A phenylalanine sits on a helix near the start of our target, a NIF system FeS cluster assembly NifU N-terminal domain-containing protein. Around it, helices, loops and a strand form the site we are approaching with a nanobody.

Here is the target: MYSPEVLDHFQAPRNVGEIADADAIGEVGNPISGNNIKLYLKIDDERITDARFRTFGCAASIAASSKLTEIIIGQTLEDAQQIQNDTVAEALGGLPPTKMHCSAMAADGVHTAVENYRKRQGLS

And here is the starting nanobody: EVQLVESGGGLVQPGGSLTLSCAASGSISGMNILAWYRQAPGKKRELVAGIDSDDDTEYMDSVKGRFTISRDNAKNSVYLQMNSLRAEDTAVYYCTALRYDAETGTTTNYWGQGTLVTVSS

The two are predicted to dock like this:
């Protein structure tokens, strides 16, 4: 059974969409297999000011992506890099064991986005 | 846009079996969650079984090992096999489907009209 928080975030997801001029994009998963997250960030002075997502996958993936955006808006990039594979699952009140990979995928999404941002800065 | 119609309910003796069917008027392959709910008279509606887009299933504790949810995307149908039925399983059973639209960020919830299962003790 999914928790009330998971169902809420699946049925009324927050921050769905794209950011056309995003400062960072992180894409994780395999869009051909149908499970993925694409995370768009706006960043100002090393702080995430806006986050939006697109995802394909199960209800747990949608809920995890939605909750992730709530967690990371307002964080520094350093804090966002420290989000662990179970951070989102815990914030959702838990996930079934078979769906814990959805929380890990959300964490990987933000790690990838920040990593891509850092790389672009290093190539300037 | 999608209509769900349940069938297979009826009167059964304790220990008996029933198969509920849910026919959808459109494709179920894009549904994120397919589920059966039930509601006994004077009780709150409760989730009985669910199956998601990865075919992962969940069951309420009192039906684990007795009920099996399944789906057939080619027939646009959802099934609930109910075995070892008990008086407490008496309820109206509803088929439901939830579809998330990534473009709008919204989820649509489809409900059937219900089928009555009566387990006489």
């Amino acid at each position: 059974m999914y928790s009330p928080e998971v169902l809420d975030h699946f049925q009324a997801p927050r921050n769905v969409g794209e950011i056309a001029d995003a400062d960072a994009i992180g894409e994780v998963g395999n869009p051909i297999s149908g499970n993925n997250i694409k995370l768009y960030l706006k960043i100002d002075d090393e702080r995430i000011t806006d986050a939006r997502f697109r995802t394909f996958g199960c209800a747990a993936s949608i809920a995890a992506s939605s909750k992730l955006t709530e967690i990371i808006i307002g964080q520094t990039l350093e804090d966002a890099q420290q989000i662990q594979n179970d951070t989102v699952a815990e914030a959702l009140g838990g996930l079934p064991p078979t769906k814990m990979h959805c929380s890990a995928m959300a964490a990987d999404g933000v790690h990838t986005a920040v990593e891509n941002y850092r790389k672009r800065q290093g190539l300037s | 846009e999608v209509q769900l119609v349940e069938s297979g309910g009826g009167l059964v003796q304790p220990g008996g079996s029933l198969t509920l069917s849910c026919a959808a008027s459109g494709s179920i392959s894009g549904m994120n969650i397919l589920a059966w709910y039930r509601q006994a008279p004077g009780k709150k509606r409760e989730l009985v079984a669910g199956i998601d887009s990865d075919d992962d299933t969940e069951y309420m504790d009192s039906v684990k090992g007795r009920f099996t949810i399944s789906r057939d995307n080619a027939k646009n149908s959802v099934y609930l096999q109910m075995n070892s039925l008990r008086a407490e399983d008496t309820a109206v059973y509803y088929c439901t489907a939830l579809r998330y639209d990534a473009e709008t960020g919204t989820t649509t919830n489809y409900w059937g009209q219900g089928t009555l299962v009566t387990v006489s003790s």

Every structure and outcome that follows is a computed prediction, untested at the bench. Residues are numbered sequentially along each chain, not by an antibody scheme.

The phenylalanine is target F10, and at the outset binder N32 and I33 in CDR1 and L98, Y100 and T107 in CDR3 gather around it. In CDR2, binder D52, D54 and D56 face target K99. Each candidate makes a single change to the running best, initially this starting design.

## Candidate 1: D52L

We begin in CDR2 with D52L, and predicted affinity is far lower. The aspartate forms a salt bridge with target K99 and a hydrogen bond with target Y2. A leucine side chain can do neither, which may be why this candidate cannot be placed reliably on the target.

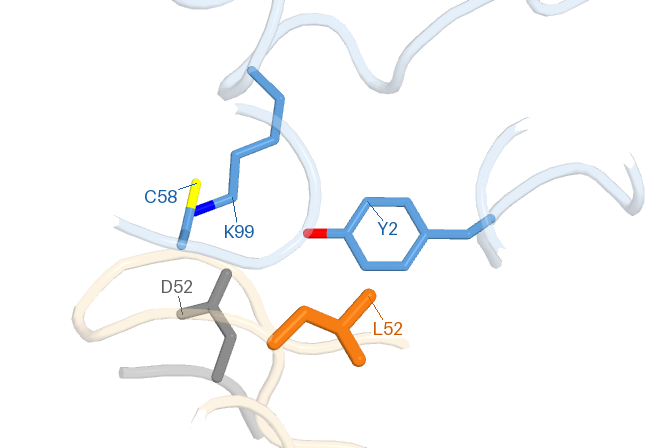
D52L laid onto the earlier design's pose, with the old side chain gray, the new one orange, and target Y2, C58 and K99 blue. Each close-up shows one of several predicted models, with close polar atoms joined by dashes; some don't hold up in repeat predictions, and the text doesn't count them.

## Candidate 2: D56G

Further along the loop, D56G brings a large predicted loss. D56 rests against target K99 and pairs with its charge. Glycine removes the side chain and may loosen the loop, though we have no dependable pose to check that against.

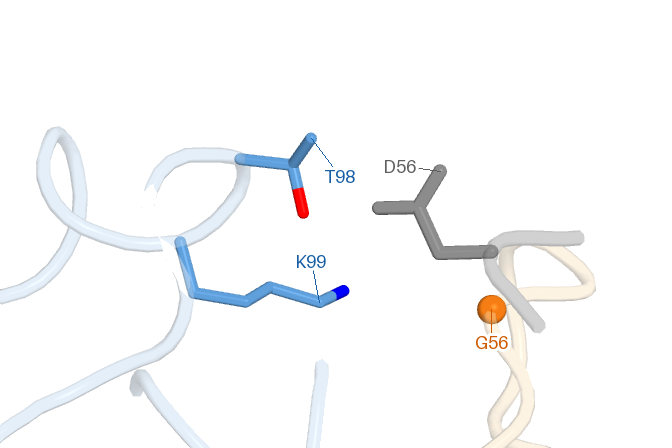
D56G beside target T98 and K99.

## Candidate 3: D54I

With D54I, predicted affinity is lower. This aspartate also makes a salt bridge to target K99, and isoleucine puts hydrocarbon in its place. The new binding geometry is uncertain, but the missing charge is a plausible cause.

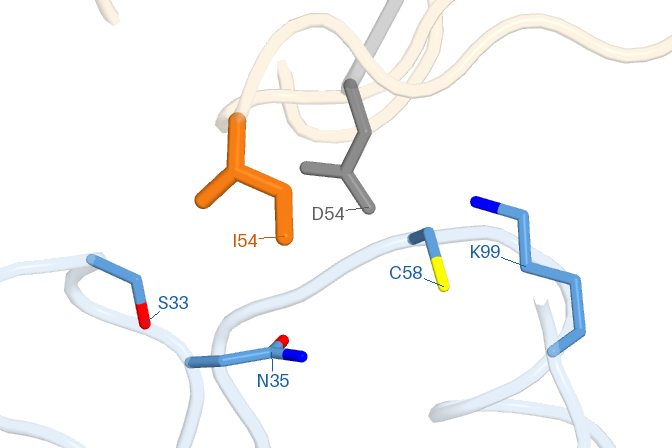
D54I with target S33, N35, C58 and K99.

## Candidate 4: T107H

Over in CDR3, T107H gives a large predicted loss. The threonine lies against target F10 and Q11 and hydrogen-bonds to the F10 backbone. With histidine, no trustworthy pose emerges; perhaps the ring is too bulky to sit so close to the helix.

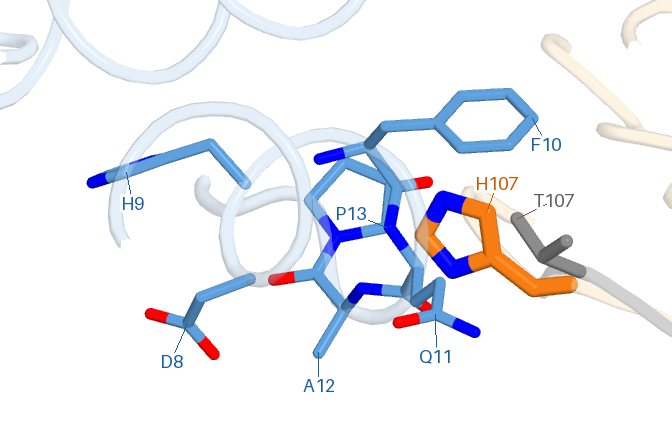
T107H laid onto the earlier design's pose, alongside target residues D8 through P13.

## Candidate 5: I33V

Now take I33V in CDR1: predicted affinity is much lower. Isoleucine touches target Y2, F10 and A59, a largely hydrophobic patch. Valine is one carbon smaller and may fill that space poorly, although its placement is too uncertain to tell.

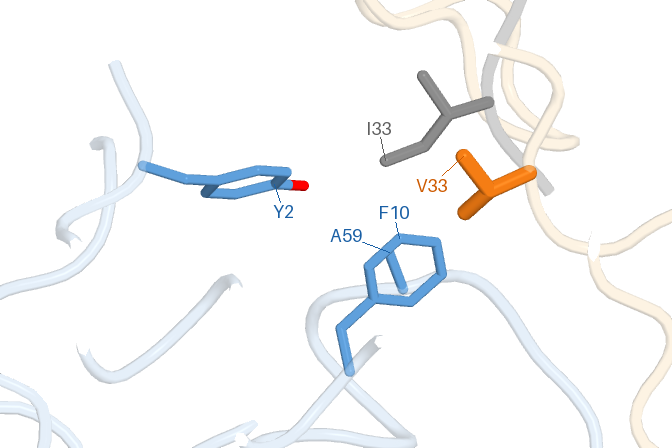
I33V facing target Y2, F10 and A59.

## Candidate 6: I33L

At the same position, I33L yields a predicted gain and becomes the running best. Leucine keeps target F10 but gives up Y2 and A59. Around it, binder N32 now meets target I62, framework L47 meets target L7, and binder E58 leans on target Y2. Meanwhile binder D52 and E58 lose their hydrogen bonds to Y2, and binder Y100 leaves F10.

So leucine's own contacts do not explain the gain. It has isoleucine's size but branches farther from the backbone, which may let the surrounding interface settle more comfortably.

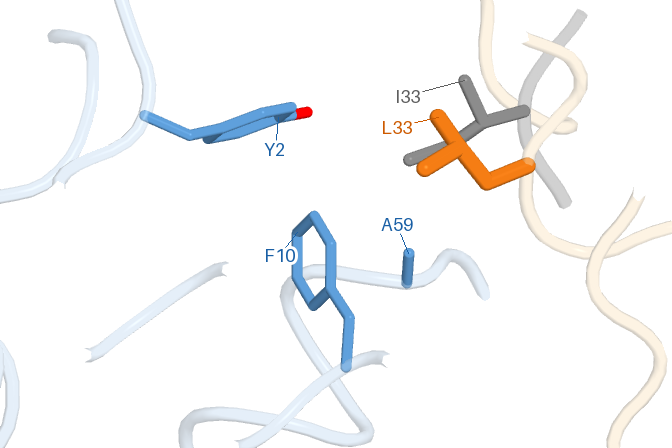
I33L facing target Y2, F10 and A59.

## Candidate 7: E58Y

With L33 in place, E58Y in CDR2 lowers predicted affinity. Glutamate hydrogen-bonds to the backbone of target M1 and touches target Y2 and P96. Tyrosine lies against M1 and Y2, which apparently does not make up for losing both the hydrogen bond and the proline contact.

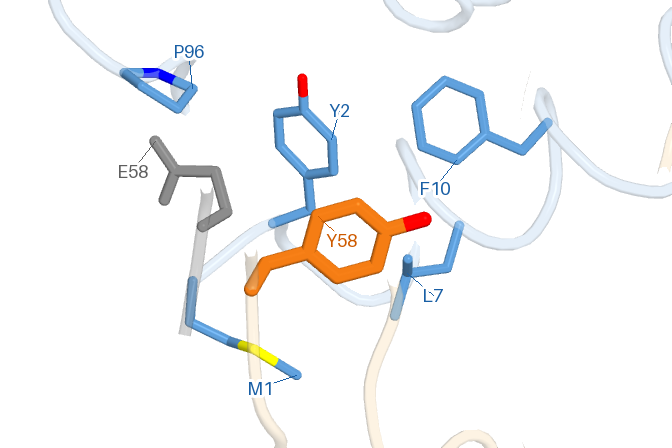
E58Y among target M1, Y2, L7, F10 and P96.

## Candidate 8: A102Y

A102Y in CDR3 leaves predicted affinity about the same, so we keep alanine. The hydrogen bond to target R54 is a backbone interaction and survives, as does the contact with target F56. Tyrosine adds target T55, while binder Y100 loses target V16. There seems to be room for a ring here, but little reward.

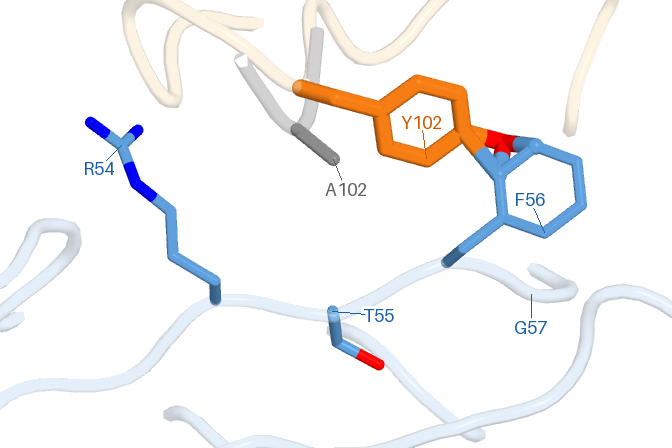
A102Y along target R54, T55, F56 and G57.

## Candidate 9: L98M

Next is L98M, also in CDR3, and predicted affinity is far higher. Both side chains touch target F10, so look at the neighbours. Binder L33 picks up target Y2, and binder T107 gains packing against F10 and a hydrogen bond to its backbone. In exchange, binder L47, Y100 and A102 lose touch with target L7, T55 and F56, respectively.

One reading is that flexible, unbranched methionine lets its neighbours close around the phenylalanine. The running best now carries L33 and M98.

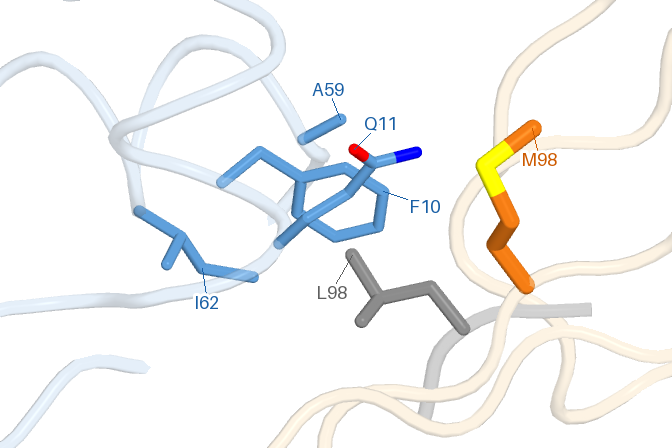
L98M with target F10, Q11, A59 and I62.

## Candidate 10: D56S

Back in CDR2, D56S produces a predicted loss. Serine hydrogen-bonds to target K99, replacing aspartate's salt bridge and packing. Binder D52 gains a hydrogen bond and packing with target Y2, while binder E58 loses its packing against target M1. A neutral hydroxyl appears to be an incomplete substitute for a carboxylate here.

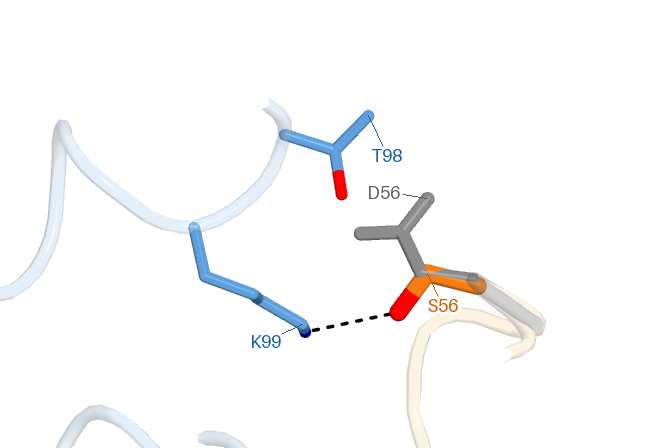
D56S beside target T98 and K99.

## Candidate 11: N32Y

For N32Y in CDR1, the predicted loss is large. Asparagine touches target F10 and hydrogen-bonds to the backbone of target G57. Tyrosine may be too large to fit between them or preserve that bond, and the candidate finds no convincing pose.

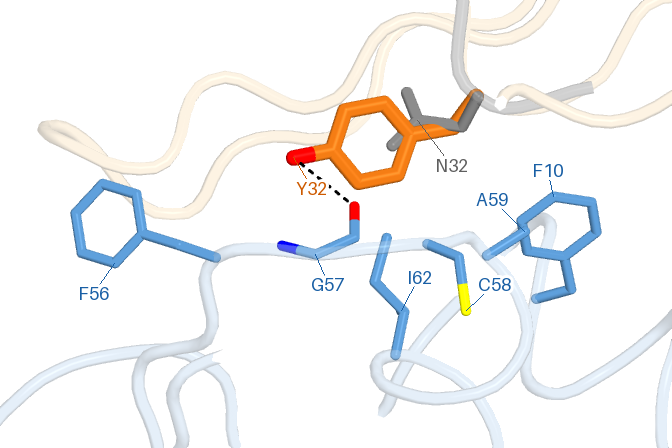
N32Y amid target F10, F56, G57, C58, A59 and I62.

## Candidate 12: D52Y

D52Y sends predicted affinity far lower. In the running best, this aspartate sits against target C58 and pairs with target K99. The variant's placement is unresolved, but tyrosine, like leucine before it, removes the charge and adds bulk.

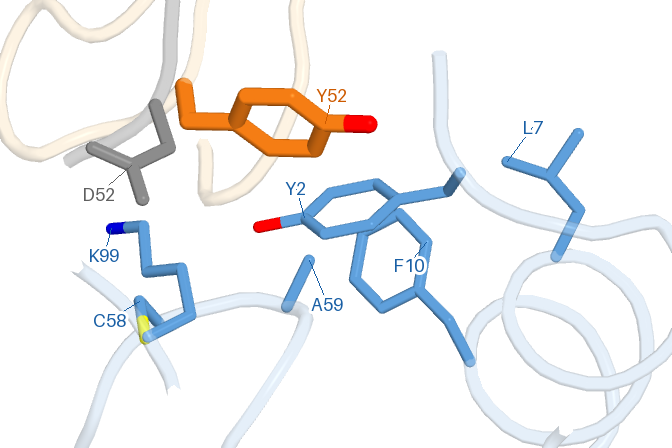
D52Y with target Y2, L7, F10, C58, A59 and K99.

## Candidate 13: E58H

With E58H, predicted affinity is essentially unchanged, and the running best stays. Histidine keeps glutamate's contacts with target M1 and P96 and adds Y2. Binder D52 gains packing and a hydrogen bond with Y2 as well, while binder D56 trades its salt bridge to target K99 for a hydrogen bond to target T98. These shifts may roughly cancel.

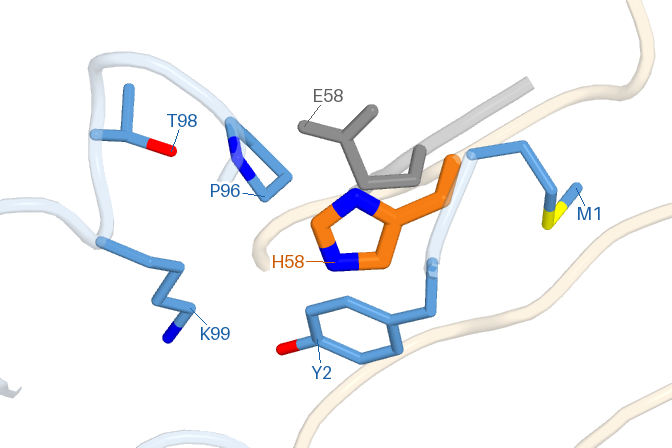
E58H near target M1, Y2, P96, T98 and K99.

## Candidate 14: D56T

D56T comes out as a predicted loss. Threonine still rests on target K99 but cannot form the salt bridge, and a new hydrogen bond from binder D52 to target Y2 does not compensate. Glycine, serine and threonine all fall short here, which suggests that the charge matters.

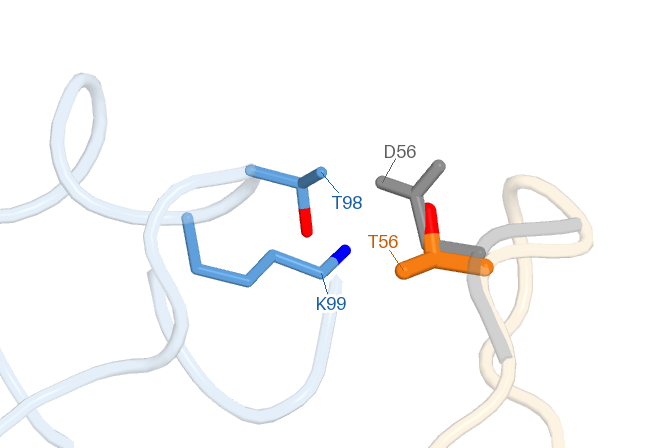
D56T beside target T98 and K99.

## Candidate 15: L33V

Returning to CDR1, L33V makes predicted affinity much lower. In the running best, leucine reaches target Y2 and F10. Valine reaches only F10, and binder D52 also slips off target C58. Valine has now fared badly against both isoleucine and leucine, so it is probably too short.

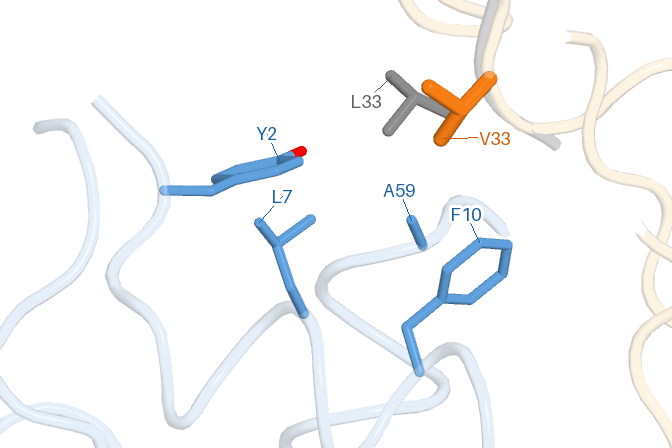
L33V facing target Y2, L7, F10 and A59.

## Candidate 16: N109E

N109E, in CDR3, gives a predicted gain. Asparagine only grazes target Q11, whereas glutamate lies against it and forms a hydrogen bond. The extra carbon plausibly brings the carboxylate within reach of the glutamine's amide. Elsewhere, binder L47 regains target L7 and binder D52 loses target C58. E109 joins L33 and M98 in the running best.

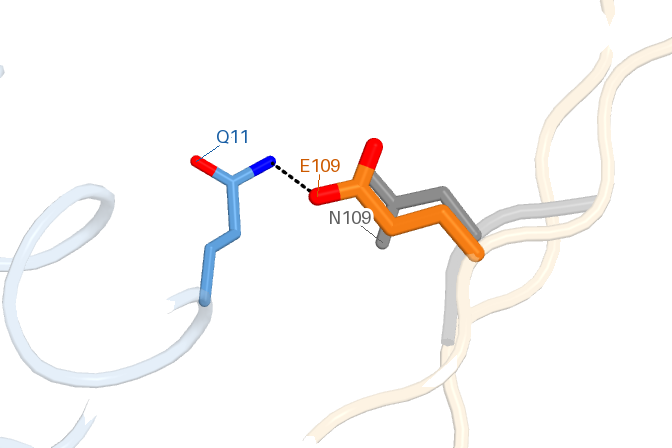
N109E next to target Q11.

## Candidate 17: D52Y

On this new background, D52Y again brings a large predicted loss, with no reliable pose. Here the aspartate's contact is just the salt bridge to target K99. That points to lost charge or added bulk, more than to the earlier contact with target C58.

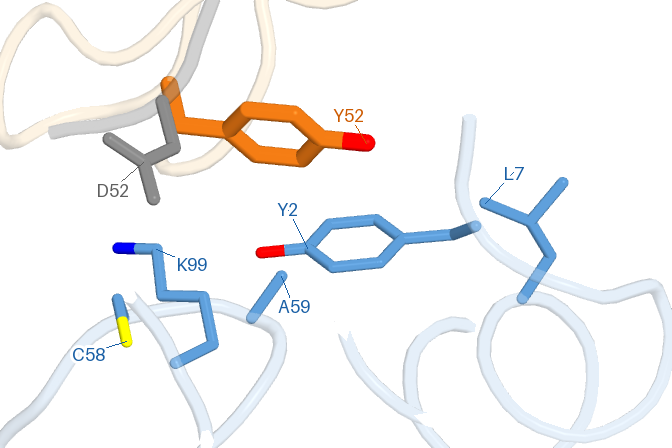
D52Y with target Y2, L7, C58, A59 and K99.

## Candidate 18: S53H

With S53H in CDR2, predicted affinity is lower. Serine hardly reaches target G57 and C58, and histidine settles against both, but neighbouring binder D54 loses its salt bridge to target K99. The added packing seems to be worth less than that charge pair.

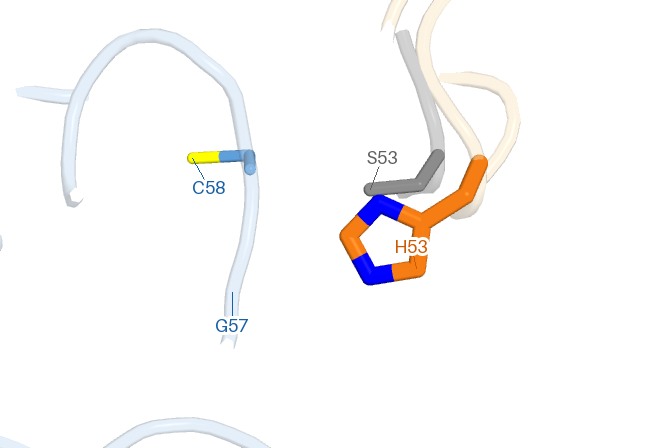
S53H beside target G57 and C58.

## What this target wants

The best design overall is candidate 16, which combines I33L, L98M and N109E. Its interface is modelled with confidence, and its predicted affinity is far higher than the starting design's.

Here is its sequence: EVQLVESGGGLVQPGGSLTLSCAASGSISGMNLLAWYRQAPGKKRELVAGIDSDDDTEYMDSVKGRFTISRDNAKNSVYLQMNSLRAEDTAVYYCTAMRYDAETGTTTEYWGQGTLVTVSS

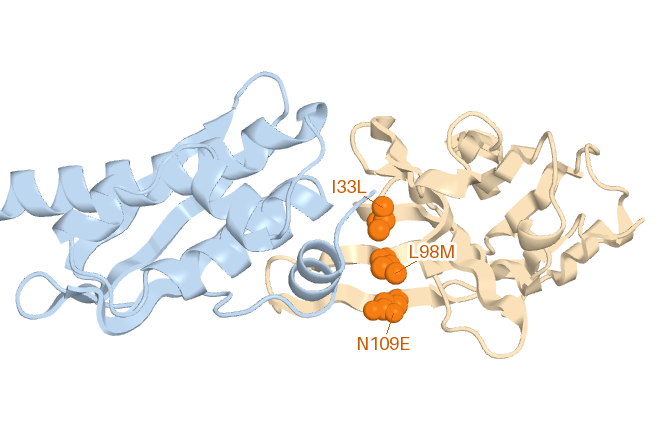
The whole final complex, with the target pale blue, the binder pale orange, and the side chains changed by I33L, L98M and N109E as orange spheres.

So what do the predictions favor? Around target F10, they favor hydrophobic side chains of a particular shape: leucine at binder position 33 and methionine at 98. Beside these, compact polar residues, binder N32 and T107, touch F10 and hydrogen-bond to the target backbone, while glutamate at binder position 109 reaches target Q11.

At target K99, they favor aspartates at binder positions 52, 54 and 56, where every replacement tried lowers predicted affinity. There is more freedom at binder position 58, where histidine does about as well as glutamate, and at 102, where the backbone hydrogen bond to target R54 persists with alanine or tyrosine.

On the binder, the predictions argue against valine at 33, tyrosine at 32 or 58, histidine at 53 or 107, and extra packing bought at the cost of the acidic cluster around the target's lysine.